The target is a DUF86 domain-containing protein, and the binder is a 73-residue minibinder.

Target sequence: MYFVNREKIEEILTYMEKILDEYSKSSFQSFTDQLVLERLTHISIEAIIDVGNMMIDGFIMRDPGSYEDIIDILTDEKVLPEEEEEGYKQLISLRKMIVQHYTAVEHNTIREIWNLQIKTIQKFPERVRYYLNHELGPVSAFSNDNK

Starting binder sequence: SQREMNLNKERILLEAIAEFEQALAYLAGEFIYFTRAGDKKKAAQAEKELERIGLRKAKIERLLRQVQAILAQ

Predicted structure:
């Protein structure tokens, strides 16, 4: 039985899907729209990192050495298919610019990565849900976090 | 109670170690079989899985020692 907070993971995944749906509805041309793009991108990155850490802790996977290593661990454990790895890492790579260089964000770079990787990023919730519902490995945990 | 939570954690971690030991024994058998058969690709695959499962078991063992230290006072 694994130590997985399935309810919290589902909450984050549901919110991420809402973010991804909002991204699909806009061209992000105005300054205000560009700030929205930054926020949507940042939240998507944090959702992947937070869910990834919850999976690693709950299923007792190896410890990550970096944000990118979270993706490597999830790929090694077959949560994510190997061919999707590049897309998640490209999105995560934007974190430094958005957080640390916020006065000089290159919005065309953000849009380019989304354009290349939106189909991959959109699959993250279904990949995690599939693993949560079908993983019968050596260790399985279920958190009963009833509210 | 905190003690009941830690006893439950200990039980889960002990069960996990047993499952991981069974997986490692199976994979060790595959490694030996494919090495003797000359199938280098499948032997390397078994070796990679042994490492992955071994790292997870080592983490479980560390967590178990922490829980047992708490229970021993």

Everything below about structure or binding is a computed prediction from modelled target–binder complexes, not a measurement.

### Variant 1: positions 19, 20, 56 and 60

This variant combined four edits: E to Y at position 19, F to G at position 20, R to Y at position 56 and I to V at position 60. The first two sit on binder helix 1, where E19 only grazed the target's P138 and V139 while F20 packed against P138. The other two sit on helix 2. There, R56 hydrogen-bonded to the backbone of target F59 and I60, lay against M61 and E77, and formed a salt bridge with E77. The binder's I60 packed on the target's own I60.

The set is predicted to be severely damaging, and the model found no reliable placement for the binder. A likely contributor is the loss of positive charge at position 56, since tyrosine cannot form a salt bridge with E77. With four edits at once, though, the blame can't be divided.

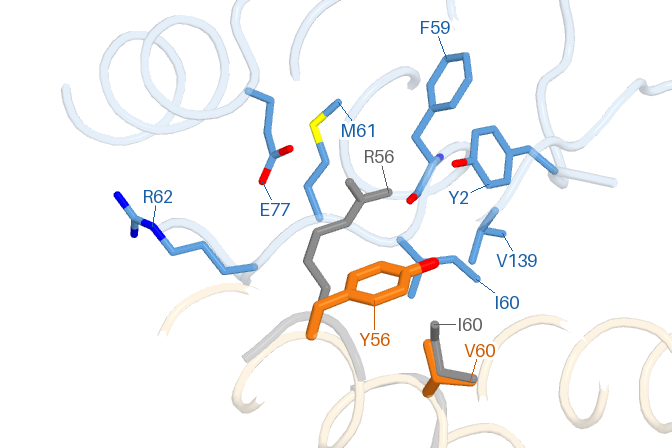
Close-up of R56Y and I60V laid onto the earlier design's pose, with the old side chains gray, the new ones orange and target residues including F59, I60, M61 and E77 blue. Only one of the repeated predictions is pictured each time, with dashes for its possible hydrogen bonds; the discussion ignores those that don't recur across predictions.

### Variant 2: positions 19 and 20

Here the edits were E to A at position 19 and F to M at position 20, both on helix 1. They replaced the same glancing contact with target P138 and V139, and the same aromatic packing on P138.

Binding is predicted to weaken greatly, again without a trustworthy pose. Methionine is still hydrophobic, so greasiness alone may not be enough at position 20; the flat ring of phenylalanine may suit P138 better. The alanine edit came along too, so this remains a guess.

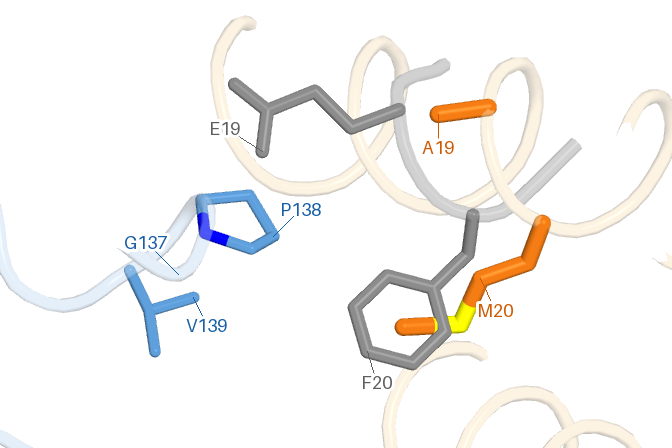
Close-up of E19A and F20M near target residues G137, P138 and V139.

### Variant 3: positions 9, 20, 59 and 60

The edits were K to I at position 9, F to W at position 20, K to V at position 59 and I to M at position 60. K9 had a marginal contact with target F3, and F20 packed on P138. K59, on helix 2, did more: it packed on target I60 and D63, hydrogen-bonded to the backbone of M61 and paired its charge with D63. Binder I60 rested on target I60.

The combination is predicted to be strongly harmful, and no dependable interface came out of the modelling. Valine at position 59 has neither the charge to pair with D63 nor a polar group to hydrogen-bond to the loop, which is probably part of the problem.

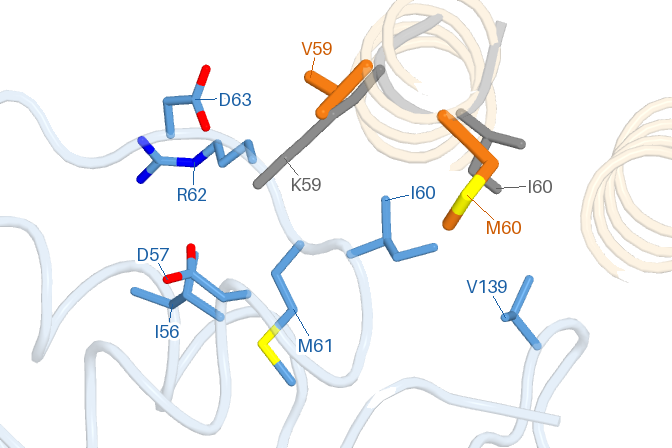
Close-up of K59V and I60M laid onto the earlier design's pose, near target residues I60, M61 and D63.

### Variant 4: positions 56 and 60

Two helix 2 edits were made: R to W at position 56 and I to Y at position 60. The arginine held the backbone of target F59 and I60 and the acidic E77, while the isoleucine packed on target I60.

This pair is predicted to diminish binding by a wide margin, with the binder's position left unresolved. Tryptophan offers plenty of surface but no positive charge for E77. Both edits also add aromatic bulk in the same neighbourhood, and the variant doesn't show which mattered more.

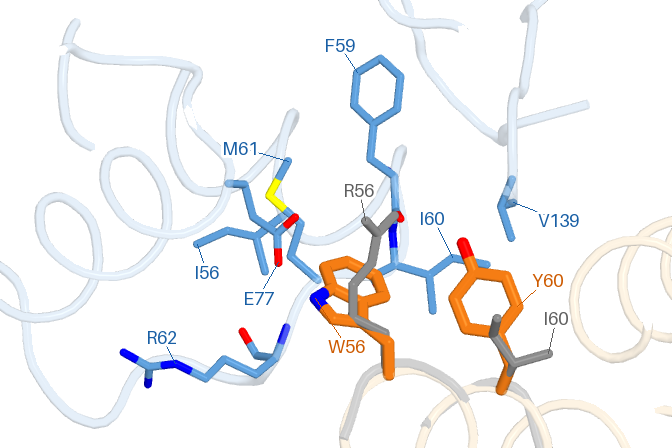
Close-up of R56W and I60Y laid onto the earlier design's pose, near target residues F59, I60, M61 and E77.

### Variant 5: positions 56 and 62

The edits were R to H at position 56 and R to F at position 62. Both arginines are on helix 2 and both formed salt bridges, R56 with target E77 and R62 with target D63. R56 also made its hydrogen bonds to the F59 and I60 backbone.

A large loss of binding is predicted, and the pose could not be trusted. Histidine is shorter than arginine and mostly uncharged at neutral pH, and phenylalanine has no charge at all. The variant therefore weakens or removes two charge pairings with an acidic stretch of the target, which plausibly explains the drop.

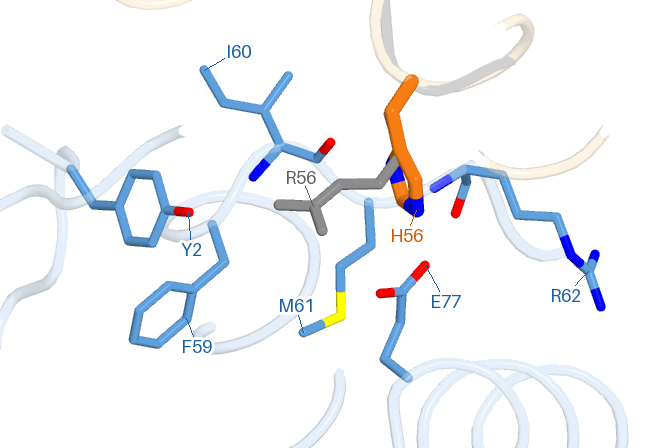
Close-up of R56H laid onto the earlier design's pose, near target residues F59, I60, M61 and E77.

### Variant 6: positions 12 and 59

This one carried I to L at position 12 and K to E at position 59. I12, on helix 1, packed on target F3. K59 was the lysine paired with D63 and hydrogen-bonded to the M61 backbone.

The result is predicted to be far less favorable than the best design so far, with no convincing complex. The charge reversal is the likelier culprit, because glutamate would face D63 with like charge. I to L is a mild change by comparison, but it was not tested alone.

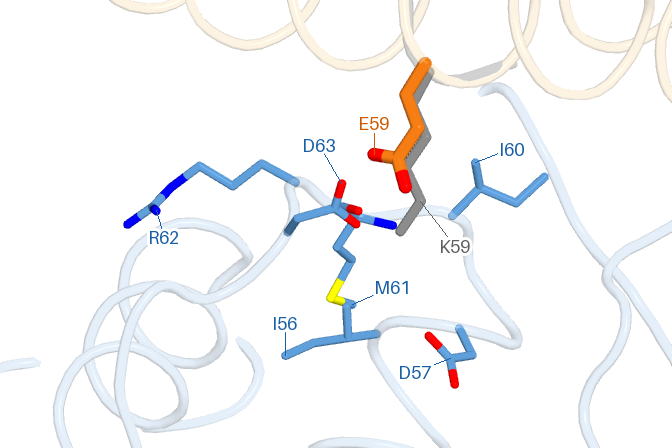
Close-up of K59E laid onto the earlier design's pose, near target residues I60, M61 and D63.

### Variant 7: positions 7 and 49

The edits were L to I at position 7 on helix 1 and E to D at position 49 on helix 2. Neither original residue had a lasting contact with the target.

This pair is predicted to strengthen binding substantially, so it became the best design so far. D49 now packed on target F142, while I7 still touched nothing. Elsewhere on helix 1, A16 and F20 gained packing on target Y2, and E19 gained a hydrogen bond to it. Both edits are small and conservative, and the contacts don't explain why they would bring Y2 into play.

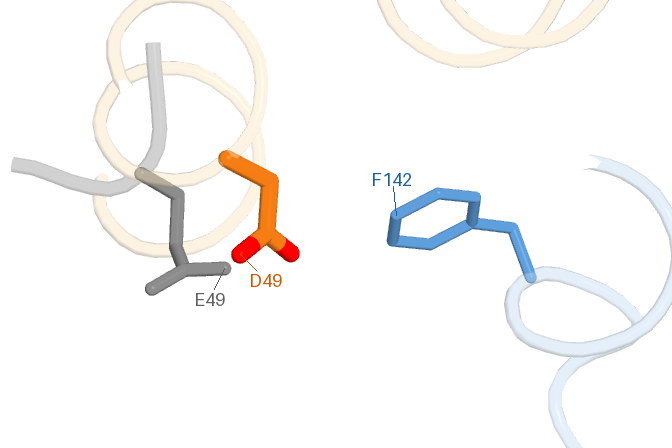
Close-up of E49D beside target residue F142.

### Variant 8: positions 16 and 56

Next came A to V at position 16 and R to Q at position 56. A16 now packed on target Y2, and R56 kept its backbone hydrogen bonds and its salt bridge with E77.

The two edits together are predicted to be very harmful, and confidence in the pose was lost. Glutamine can still hydrogen-bond but is neutral, which hints that polarity without charge is not enough at position 56. The extra bulk of valine beside Y2 may also have contributed.

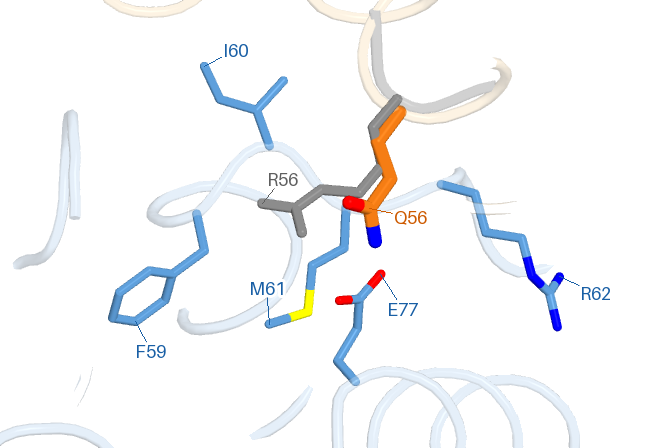
Close-up of R56Q laid onto the earlier design's pose, near target residues F59, I60, M61 and E77.

### Variant 9: positions 20 and 59

The edits were F to D at position 20 and K to L at position 59. F20 by now packed on both Y2 and P138 of the target, and K59 still held D63 and the M61 backbone.

Predicted binding fell sharply, and the model offered no firm placement. Chemically, this swaps a greasy contact for a charged one and a charged contact for a greasy one. Either mismatch could be costly.

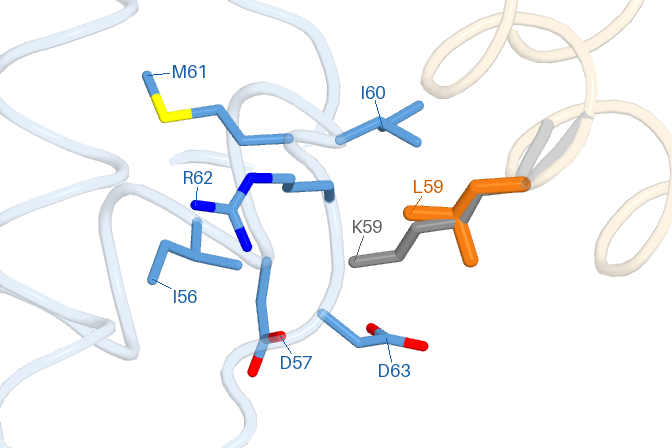
Close-up of K59L laid onto the earlier design's pose, near target residues I60, M61 and D63.

### Variant 10: positions 8, 34, 57 and 61

Four edits were made away from the contacts: N to R at position 8, F to Y at position 34, K to H at position 57 and E to M at position 61. None of the original residues touched the target steadily.

The set is predicted to be advantageous, a clear step though not a huge one, and it was carried forward. None of the new side chains gained a steady contact. The only reported gain was L55 packing on target R62, a residue it had also met in the starting design. The contacts don't show which edit helped, or how.

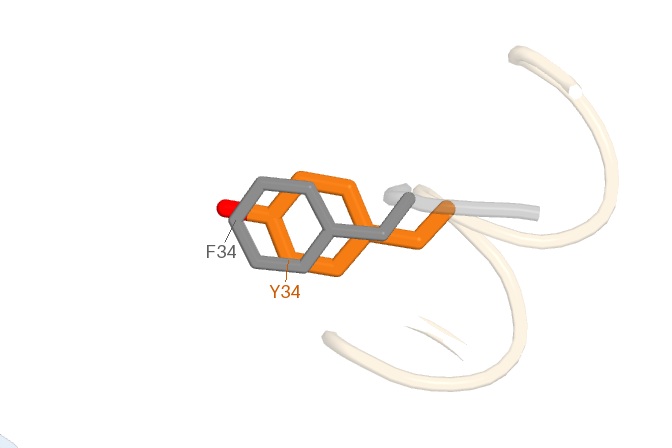
Close-up of F34Y, with no target residue close enough to be drawn.

### Variant 11: positions 12 and 53

This variant had I to M at position 12 and I to Y at position 53. I12 packed on target Y2 and F3, and I53, on helix 2, packed on F142.

It is predicted to be much worse for binding, even though the local contacts mostly survived. M12 still met Y2 and F3, and Y53 kept F142 and added P138. What disappeared was the packing of F20 on Y2. The larger tyrosine may have disturbed that arrangement, but the contact list alone doesn't account for so large a drop.

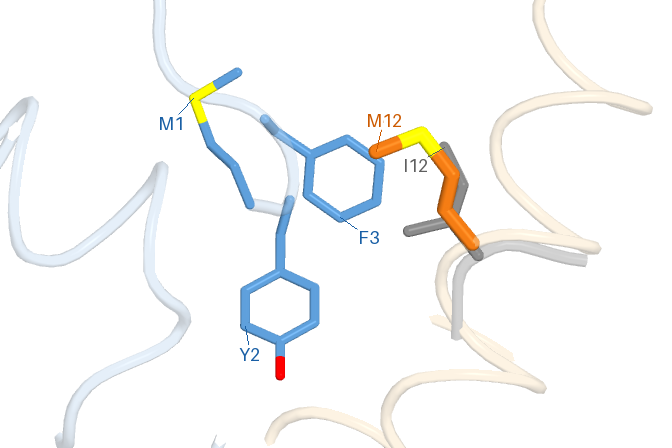
Close-up of I12M near target residues M1, Y2 and F3.

### Variant 12: positions 45 and 60

The edits were Q to E at position 45, which had no steady contact, and I to G at position 60, where the binder's isoleucine packed on the target's isoleucine of the same number.

The pair is predicted to be helpful, and it replaced the best design so far. G60 now only brushed target I60, as expected for a residue without a side chain. In exchange, F20 packed on target I60 and K59 gained packing on M61. Perhaps removing bulk at position 60 let these neighbours settle closer, though Q45E may have played a part as well.

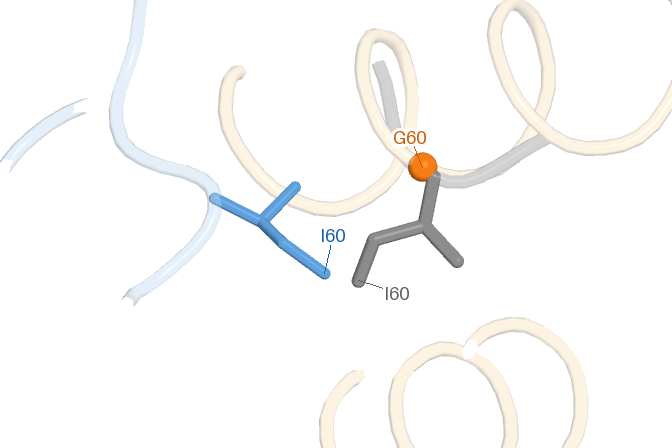
Close-up of I60G beside target residue I60.

### Variant 13: positions 23 and 56

Here A to R at position 23 joined R to N at position 56. A23, on helix 1, packed on target P138 and F142. R56 held the F59 and I60 backbone, packed on I60 and M61, and bridged to E77.

The pair is predicted to be heavily damaging. The binder shifted, and R23 had no steady contact. N56 kept its packing, hydrogen-bonded to E77 and to the R62 backbone, but lost the salt bridge. K59 picked up a hydrogen bond to the I56 backbone, while A16 and E19 both lost Y2. A long, charged side chain at position 23 is probably a poor match for hydrophobic P138 and F142.

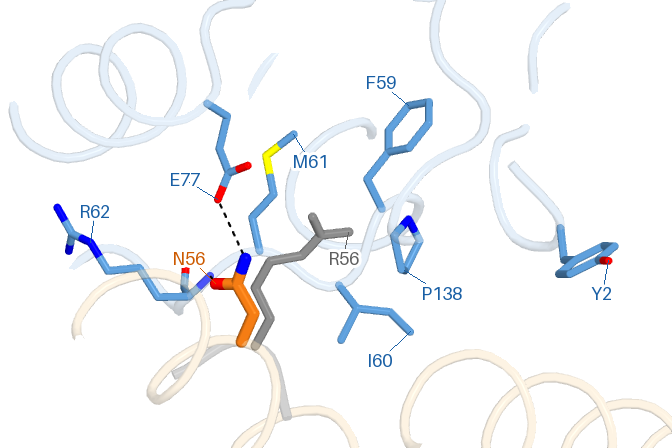
Close-up of R56N near target residues F59, I60, M61, R62 and E77.

### Variant 14: positions 12, 16, 19 and 52

The edits were I to M at position 12, A to L at position 16, E to V at position 19 and R to H at position 52. The first three changed residues that met target Y2: I12 (also on F3) and A16 by packing, E19 by packing and a hydrogen bond. R52, on helix 2, packed on D76 and E77 and formed a salt bridge with E77.

Binding is predicted to be drastically weakened, with no credible pose. Valine cannot replace the hydrogen bond from E19, and histidine is a weaker partner for E77 than arginine. Which loss weighed most is unknown.

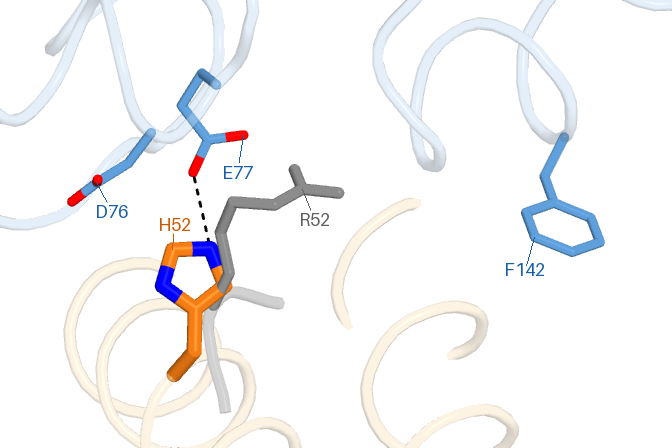
Close-up of R52H near target residues D76, E77 and F142.

### Variant 15: positions 9, 12, 16 and 59

This variant took K to L at position 9, I to F at position 12, A to V at position 16 and K to V at position 59. K9 packed on target F3, I12 on Y2 and F3, and A16 on Y2. K59 packed on I60, M61 and D63, with its backbone hydrogen bond to M61 and salt bridge to D63.

The outcome is predicted to be markedly unfavorable, and the complex was not modelled with confidence. Losing the lysine's charge opposite D63 is a reasonable suspect, but three helix 1 contacts changed too.

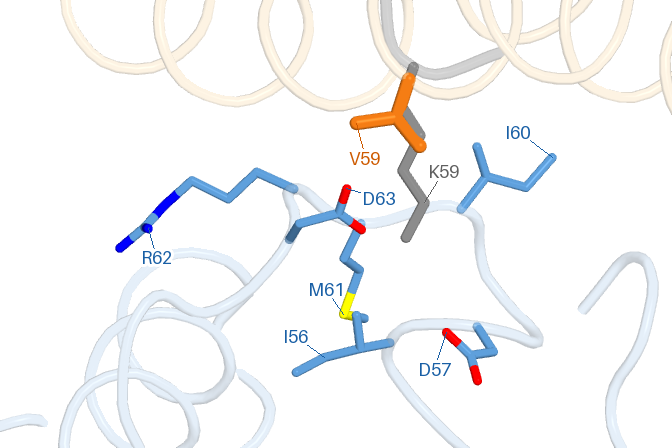
Close-up of K59V laid onto the earlier design's pose, near target residues I60, M61 and D63.

### Variant 16: positions 23, 30, 52 and 56

The edits were A to Y at position 23, E to T at position 30, R to Y at position 52 and R to I at position 56. A23 packed on target P138 and F142, and E30 touched nothing steadily. R52 and R56 both formed salt bridges with E77.

This is predicted to be greatly detrimental, and no stable interface emerged. Both positive partners of E77 were gone, which may well explain much of it, though the bulkier residue at position 23 can't be ruled out.

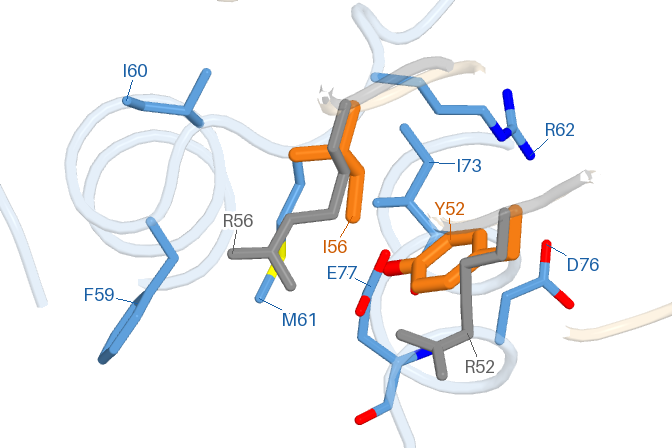
Close-up of R52Y and R56I laid onto the earlier design's pose, near target residues I60, M61, D76 and E77.

### The final design, and what this target wants

The best design overall is the one from variant 12, predicted to bind far better than the start. It carries L7I, N8R, F34Y, Q45E, E49D, K57H, I60G and E61M.

Final binder sequence: SQREMNIRKERILLEAIAEFEQALAYLAGEFIYYTRAGDKKKAAEAEKDLERIGLRHAKGMRLLRQVQAILAQ

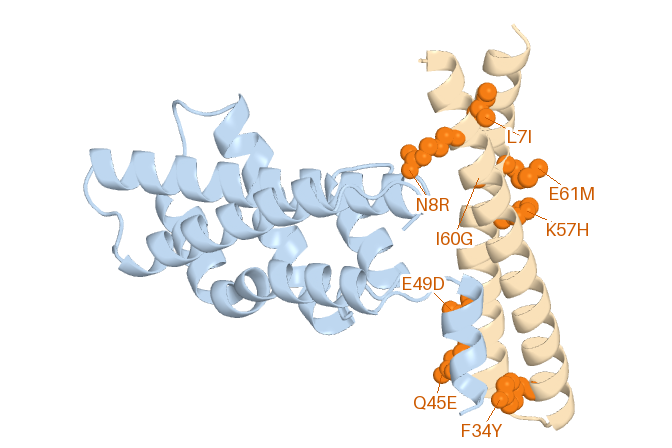
The whole final complex, with the target pale blue, the binder pale orange and the side chains that differ from the start shown as orange spheres.

The predictions favor a binder with two different faces. Helix 2 supplies positive charge: R52 and R56 to E77, K59 and R62 to D63. R56 and K59 also hydrogen-bond to the backbone of the target's 59–61 stretch. Every replacement tried at these four positions came in a variant that fared far worse, whether aromatic, greasy, neutral polar or, at position 59, acidic. Keep long, positively charged side chains there.

Helix 1 supplies the mostly hydrophobic face. I12 and L13 pack on F3, with I12 and A16 also reaching Y2, F20 covers Y2, I60 and P138, and small A23 fits against P138 and F142. E19 adds a hydrogen bond to Y2. Changes at 12, 16, 19, 20 and 23 all sat in losing variants, so the safer course is to leave them alone, and especially to avoid bulk or charge at 23. These edits always came in combination, so no single position is proven decisive.

At position 60, glycine appeared in a winning pair, while valine, methionine and tyrosine appeared only in losing sets. That leans toward little bulk there, without settling it. The remaining gains came from edits mostly outside the interface, so positions without contacts are worth exploring while the charged and hydrophobic anchors stay fixed.